The target is an antibiotic biosynthesis monooxygenase from Cytophagales, possibly just one domain of it. The binding site spans a helical surface, a neighboring strand and the loop leading into that strand.

Target sequence: MSIQVFTVASLEAKEGKLEELKQILVGLAEKTRQEKGNIEYLIIEDPSKPHSLFSIEKWENEEAESKHWKTPHLKDTLAKAEGLLAGEPTMHINKGNLLF

The starting antibody Fv, heavy and light, each numbered sequentially: VH: QVQLVQSGAEVKKPGASVKVSCKASGYQLILPGISWVRQAPGQGIEWMGWIILNFGDTNYAQKVQGRVTMTTDRSTSTAYMDLRSLRSDDTAVYYCARDTGFSFKRGLFTNPMDVWGQGTTVTVSS VL: DVVMTQSPLSLPVTLGQPASISCRSSQSLLDSDGINWLNWFQQRPGQSPRRLIYKASNRSSGVPDRFSGSGSGTDFTLKISRVEAEDVGFYYCMQNLQTPLTFGGGTKVEIK

Structure prediction before any mutation:
């Protein structure tokens, strides 16, 4: 029985920077989906929060999610995003068995 | 609300090692760090180094380089500071403190030590 | 390493009166973006340090407005507009312009 990892991250763009942030996060998602153990990596926006972007992620196990943090493409993305963000990004992680 | 809860007091002999834990709760930030500092009895505060929790990257003060290892356990949200080859002048209260706002451009946290642990007294005596 | 020098080392104060603590760095803490990387901490007797001020003049959350920070470059000041009994303890400046992070030697504030 494998413990999967489910992550939601939230990033808020500075005024006038949303489109650039979208491009950077879509690029991150494209590379992340090629990582071993990434099941899903979605970038979404919520119409009720017009300057925010969210990642919705599924990882096969803790090892896969932990290795993601050591990848050059994540570090490069966070470095590029540094000047685009209105505040610090947040994330919420749940670990468990997928029921359906 | 962020809290840092440290492990209890330690009494050690010279030459031994000590490992102090710092359990973080209430974190929702992507790139928090933990600084470790110490304060000898009646003395000021000395920075020992930091670790970036999710990356595991460390930065150690030169004075303790070679004797210190800082690690994290992401599953328990706990940072550790392991100080080896203890000497009597390592007797101090050891604190962990949260760093936030890591800047890749600067290689530094822009919001240092905004939350502190309660301290862990380490006494080194023969 | 950046050397941080505080004065005075001991500051006896009268309740309700202002207090001022000086911190000087061995090199400028002002970066190219106009930010001074200087912080102030309070340590009450028997307690952990608590950050009061970051980036030279910004109060941390929950810090009373009687505390203020000022200065730029190499010279910085922490002011308490009206000292209260709870303000007794040690005060430290700290620079985070570069590693190693370095603290001043501390200023002991005590009631006359």
């Amino acid at each position: 029985m494998s413990i999967q990892v489910f992550t939601v991250a939230s990033l808020e763009a500075k005024e006038g920077k949303l489109e650039e942030l979208k491009q950077i996060l879509v690029g991150l998602a494209e590379k992340t989906r090629q990582e071993k153990g990434n099941i899903e990596y979605l970038i979404i926006e919520d119409p009720s929060k017009p300057h925010s972007l969210f990642s919705i992620e599924k990882w096969e196990n803790e090892e896969a999610e932990s290795k993601h943090w050591k990848t050059p493409h994540l570090k490069d993305t966070l470095a590029k995003a540094e000047g685009l963000l209105a505040g610090e990004p947040t994330m919420h992680i749940n670990k468990g068995n997928l029921l359906f | 609300q962020v809290q840092l809860v440290q492990s209890g007091a330690e009494v050690k002999k010279p030459g031994a090692s000590v490992k102090v834990s710092c359990k973080a709760s209430g974190y929702q930030l992507i790139l928090p760090g933990i600084s470790w500092v110490r304060q000898a009895p009646g003395q000021g505060i000395e920075w020992m180094g930091w670790i970036i929790l999710n990356f595991g990257d460390t930065n150690y003060a030169q004075k303790v380089q070679g004797r210190v290892t800082m690690t994290t356990d992401r599953s328990t949200s706990t940072a550790y500071m392991d100080l080896r080859s203890l000497r009597s002048d390592d007797t101090a209260v050891y604190y962990c403190a949260r760093d936030t706002g890591f800047s890749f451009k600067r290689g530094l946290f822009t919001n240092p030590m905004d939350v502190w642990g309660q301290g862990t007294t380490v006494t080194v005596s023969s | 390493d950046v050397v941080m020098t505080q004065s005075p080392l001991s500051l006896p104060v009268t309740l309700g009166q202002p207090a001022s603590i000086s911190c000087r760095s061995s090199q400028s803490l002002l970066d190219s973006d106009g930010i001074n990387w200087l912080n102030w901490f309070q340590q009450r007797p028997g307690q952990s340090p608590r950050r009061l001020i970051y980036k030279a003049s910004n109060r941390s959350s929950g810090v009373p407005d009687r505390f203020s920070g000022s200065g730029s470059g190499t010279d910085f000041t922490l002011k308490i507009s009206r000292v209260e009994a709870e303000d007794v303890g040690f005060y430290y400046c700290m620079q985070n312009l570069q590693t190693p992070l370095t603290f001043g030697g501390g200023t002991k504030v005590e009631i006359k």

All structures and binding effects here are computed predictions, not measurements.

At the start, heavy CDR-H1 lies along target E88 to M91, CDR-H2 meets target W69 and K75, and CDR-H3 reaches target L78, A79 and E82.

Trial 1 models heavy N54Y with K105S, and the complex is destabilized. The tyrosine keeps asparagine's contact with target W69 and adds M91. The serine keeps the backbone hydrogen bond to target E82 and adds another through its hydroxyl. These apparent gains don't explain the result, and the start remains the working design.

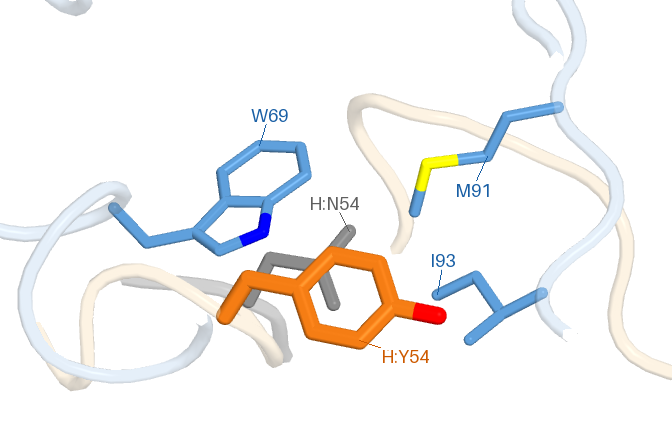
Heavy N54Y near target W69, M91 and I93, with the old side chain gray, the new one orange and target residues blue. Each close-up shows one of several predicted models, with close polar atoms joined by dashes; the discussion ignores those that don't recur across predictions.

Trial 2 introduces heavy F55L and S103N, a predicted setback. Leucine still touches target W69 and K75, but loses L78 and the backbone hydrogen bond to K70. Heavy N103 bonds to target E82 as serine does, and also rests against it. Either mutation could be responsible, and neither is kept.

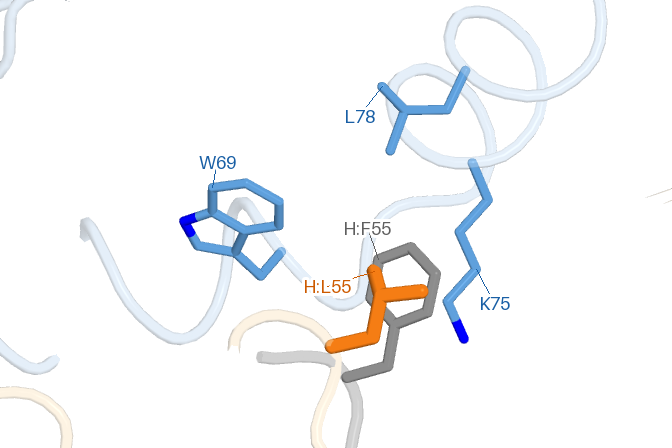
Heavy F55L beside target W69, K75 and L78.

In trial 3, the model suggests that heavy P32G with N54Y tightens binding. Heavy Y54 again spans target W69 and M91, while position 32 has no lasting target contact either way. Heavy L31, F55 and F104 gain target P89, L74 and K75 respectively, although CDR-H3 loses its backbone bonds to E82. Glycine may let CDR-H1 settle differently, but the credit belongs to the pair. Both enter the working design.

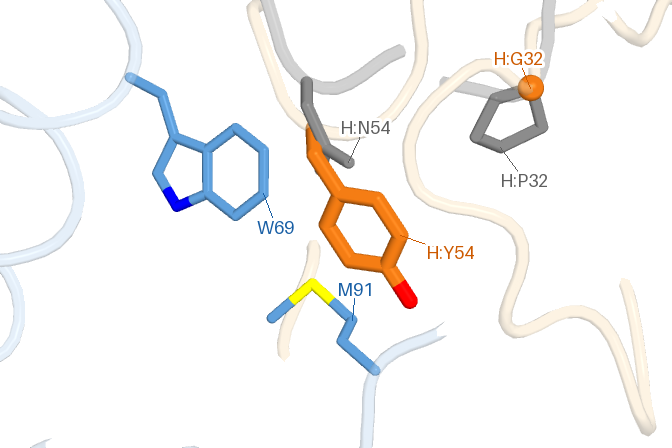
Heavy N54Y and P32G, with target W69 and M91.

When heavy Q28N is modeled in trial 4, the complex is stabilized. The backbone hydrogen bond with target M91 stays, and the shorter amide now lies against T90, so it probably fits the strand more closely. The backbone bonds from heavy F104 and K105 to target E82 also return. Q28N is carried forward.

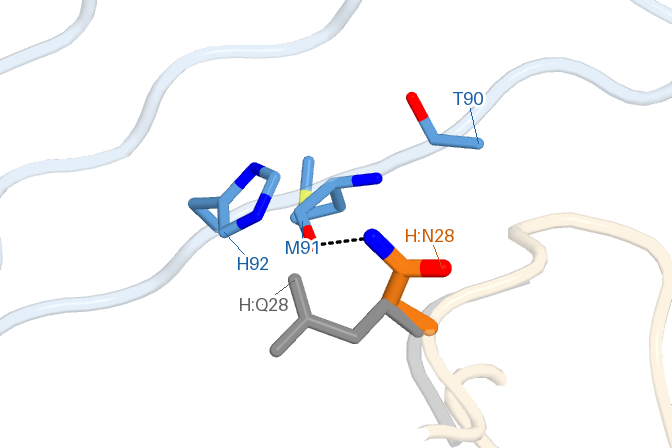
Heavy Q28N alongside target T90, M91 and H92.

Trial 5 combines heavy F55L and K105S, a neutral change for predicted binding. Leucine holds target K75 and L78 but gives up W69, L74 and the K70 bond. Serine trades lysine's packing against target A79 and E82 for an extra hydrogen bond to E82. Heavy I30 gains target L78, while heavy D57 loses a salt bridge to target K70. Neither mutation is kept.

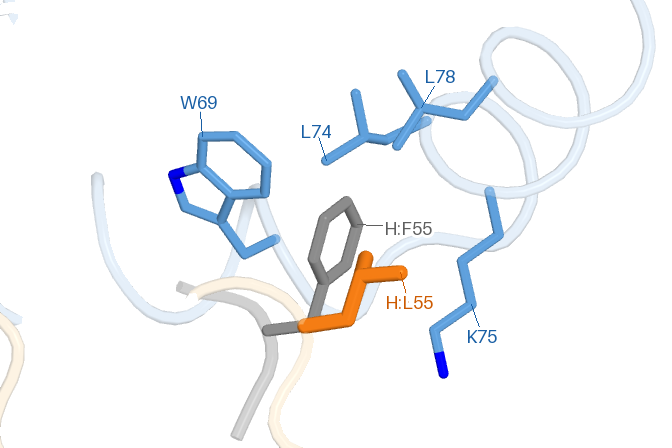
Heavy F55L among target W69, L74, K75 and L78.

For trial 6, the model suggests that heavy I30F with Y54V loosens binding sharply. Phenylalanine keeps isoleucine's neighbors and adds target L78, but the backbone hydrogen bond with P89 disappears, as do CDR-H3's backbone bonds to E82. Valine still touches target W69 and M91. The bulky ring may push CDR-H1 out of register, though the smaller side chain at 54 could also contribute.

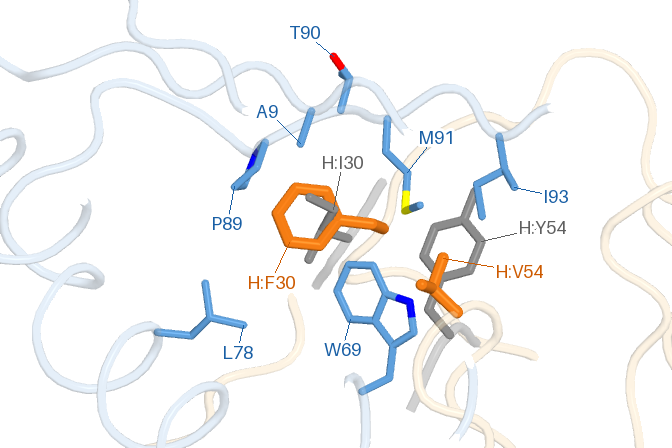
Heavy I30F and Y54V, with target A9, W69, L78, P89, T90, M91 and I93.

When heavy F55L and T100I are modeled in trial 7, the complex is stabilized. Leucine loses target L74 but retains W69, K75, L78 and the K70 bond. Isoleucine sits against target E88, which threonine only grazes, plausibly covering the nonpolar stem of the glutamate. Heavy I30 again picks up target L78. F55L's mixed history points toward T100I as the useful mutation, but nothing isolates it. Both join the working design.

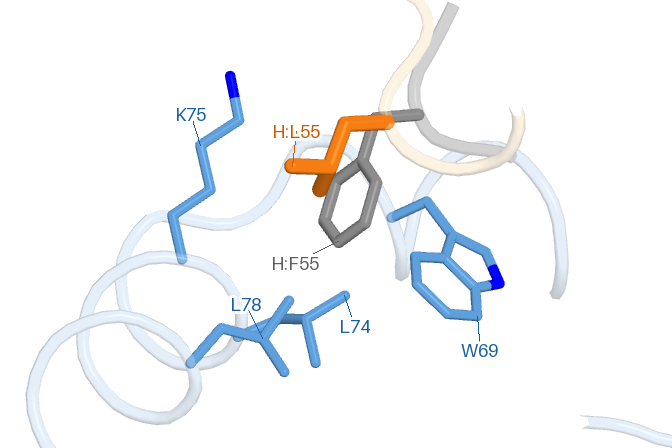
Heavy F55L with target W69, L74, K75 and L78.

Introduced alone in trial 8, heavy K105S is predicted to be neutral. The backbone bond to target E82 survives, and a hydroxyl hydrogen bond replaces lysine's packing. That looks like an even trade, and lysine stays.

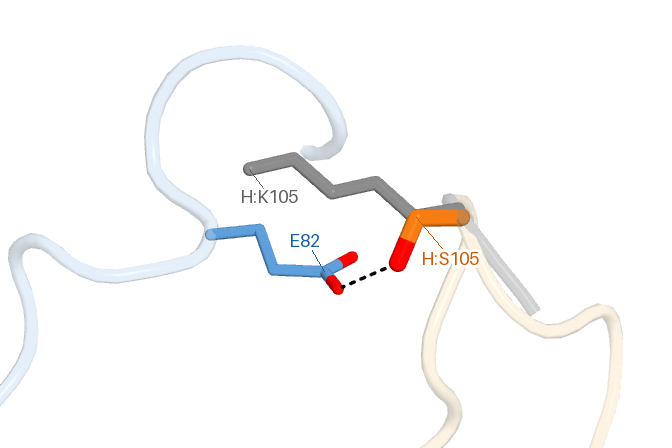
Heavy K105S next to target E82.

In trial 9, the model suggests that heavy K105S with L108N leaves binding essentially unchanged. Serine makes the same trade at target E82, and neither leucine nor asparagine at heavy 108 engages the target consistently. The pair is dropped.

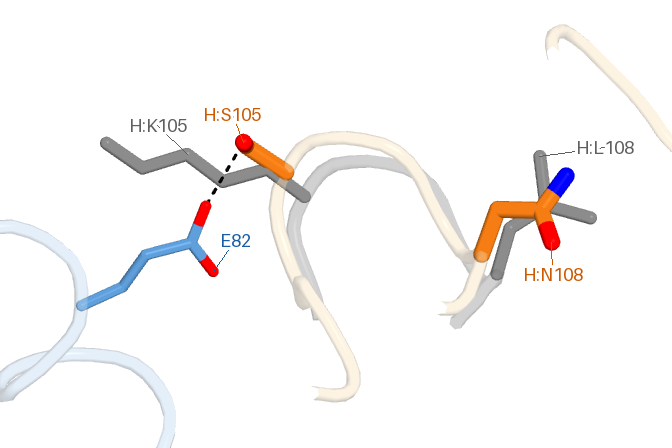
Heavy K105S and L108N, with target E82.

When heavy L55S and S103A are modeled in trial 10, the complex is destabilized. Serine at 55 keeps the backbone bond to target K70 but no longer covers W69, K75 or L78. Alanine at 103 has no hydroxyl to bond with target E82. Both losses could matter, and a restored salt bridge from heavy D57 to target K70 does not make up for them.

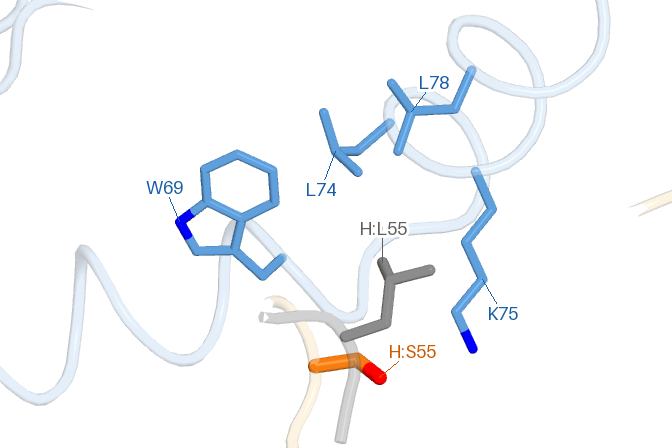
Heavy L55S near target W69, L74, K75 and L78.

Trial 11 introduces heavy N28G and G56H, a setback for predicted binding. Glycine keeps the backbone bond with target M91 but has no side chain to meet T90. Histidine, like the glycine it replaces, only brushes target K70, and heavy L55 loses its bond to that residue. Either loop could be the source of the decline.

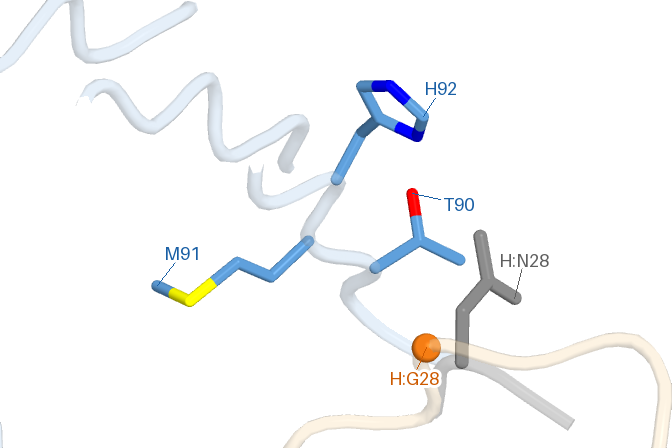
Heavy N28G beside target T90, M91 and H92.

In trial 12, the model suggests that heavy G56D with F104W loosens binding greatly. Aspartate forms a salt bridge with target K70, but heavy L55 again loses its backbone bond there. Since both replacements of G56 coincide with that loss, glycine may support the local turn. Tryptophan keeps phenylalanine's contacts with target L78, A79 and E82, so any cost of its bulk is not visible in them.

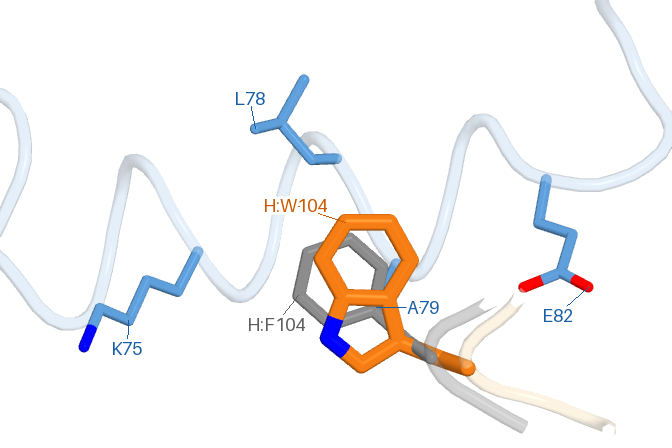
Heavy F104W with target K75, L78, A79 and E82.

When heavy L108N is modeled alone in trial 13, the complex is essentially unaffected. Position 108 stays clear of the target before and after, and heavy L55 slips off target W69 at no evident cost. Leucine stays.

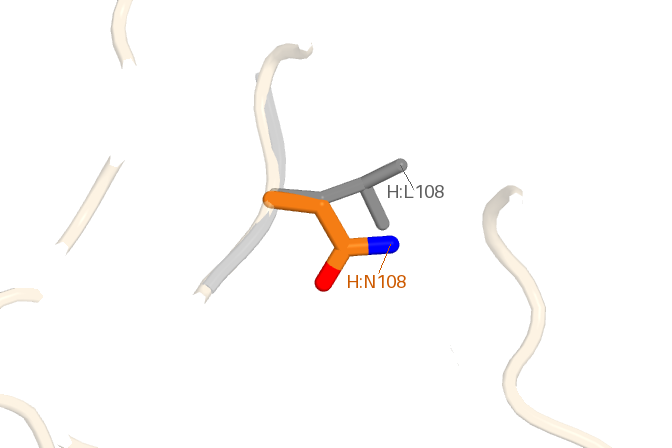
Heavy L108N, with no target residue close enough to draw.

Introduced in trial 14, heavy F104Y is a predicted setback. The ring still lies on target L78 and A79, with the backbone bond to E82 intact, so the contacts don't explain it. Perhaps this nonpolar patch accommodates extra size and polarity poorly, which would also fit the tryptophan result.

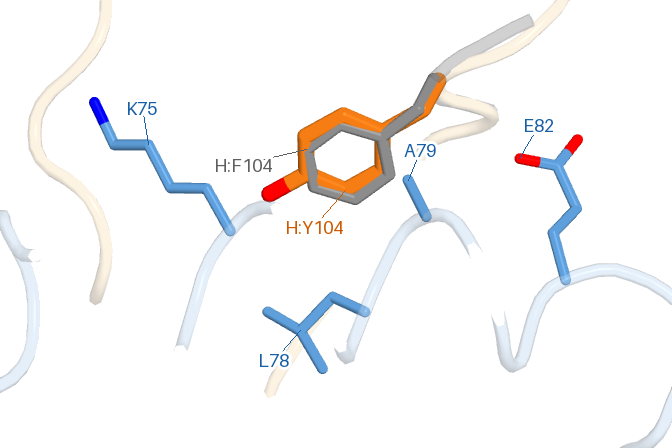
Heavy F104Y with target K75, L78, A79 and E82.

For trial 15, the model suggests that heavy L31W loosens binding severely. Leucine rests against target P89, whereas the tryptophan cannot be placed reliably. The indole may simply be too large, but that is tentative without a dependable structure.

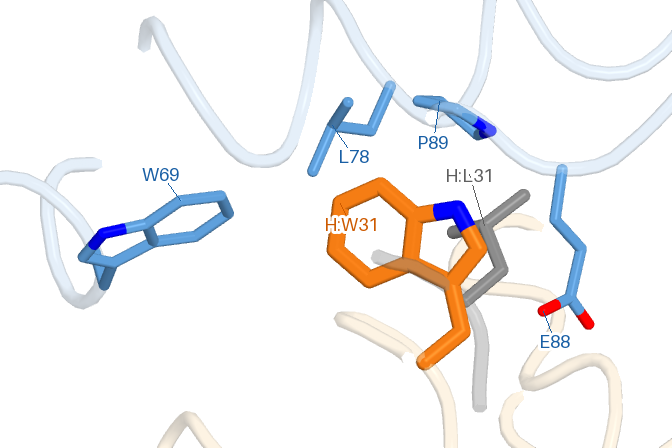
Heavy L31W near target W69, L78, E88 and P89.

When heavy L29F and D57L are modeled in trial 16, the complex is strongly destabilized. Phenylalanine keeps target E88 and adds T90. Leucine at 57 cannot form aspartate's salt bridge with target K75, and heavy L55 loses its K70 bond. The missing charge is a plausible cause, though the larger ring at 29 may share the blame.

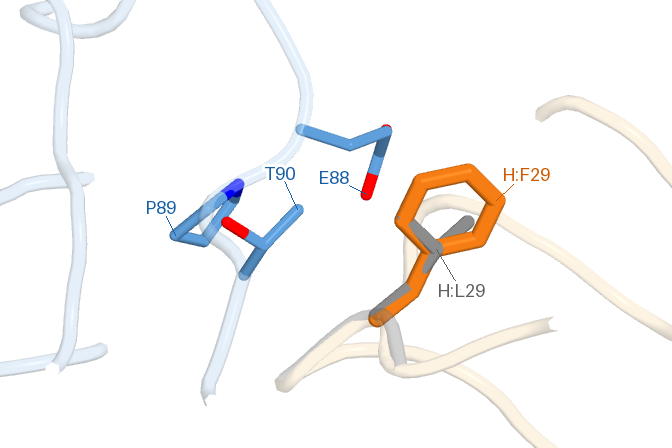
Heavy L29F beside target E88, P89 and T90.

The best design overall is the one from trial 7, carrying heavy Q28N, P32G, N54Y, F55L and T100I with the light chain unchanged. It is predicted to bind far better than the start, and its interface is modeled with confidence.

Final sequences: VH: QVQLVQSGAEVKKPGASVKVSCKASGYNLILGGISWVRQAPGQGIEWMGWIILYLGDTNYAQKVQGRVTMTTDRSTSTAYMDLRSLRSDDTAVYYCARDIGFSFKRGLFTNPMDVWGQGTTVTVSS VL: DVVMTQSPLSLPVTLGQPASISCRSSQSLLDSDGINWLNWFQQRPGQSPRRLIYKASNRSSGVPDRFSGSGSGTDFTLKISRVEAEDVGFYYCMQNLQTPLTFGGGTKVEIK

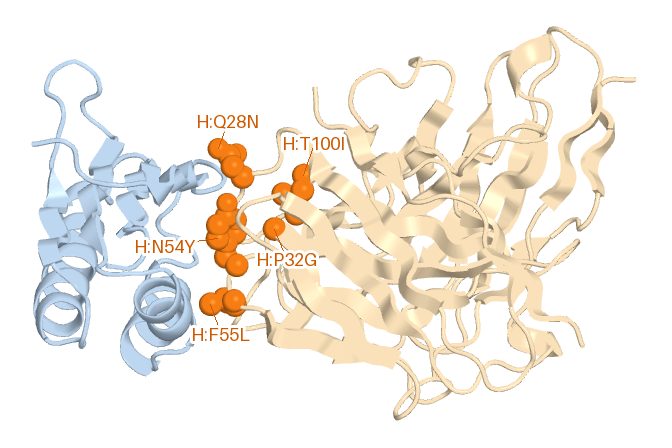
The whole final complex, with the target pale blue, the binder pale orange and side chains that differ from the start as orange spheres.

Against this target, the predictions favor a CDR-H1 that pairs its backbone with target P89 and M91, using a short amide at heavy 28 and aliphatic side chains at 29 to 31. Around target W69 and L78, they favor tyrosine at heavy 54 (alongside glycine at 32), a hydrophobic residue at 55 and phenylalanine at 104. Isoleucine at heavy 100 appears to suit target E88.

On the polar rim, the favored design pairs heavy D57 with target K75, heavy S103 with target E82, and heavy framework R74 and S75 with target E65 and K95, though the framework pairs are untested. Heavy 105 and 108 tolerate the polar swaps tried.

The clearest things to avoid are tryptophan at heavy 31 and tyrosine at 104. On the weaker evidence of paired mutations, the predictions also disfavor aromatics at heavy 29 and 30, tryptophan at 104, replacing G56, and stripping the side-chain contacts at 55, 57 or 103.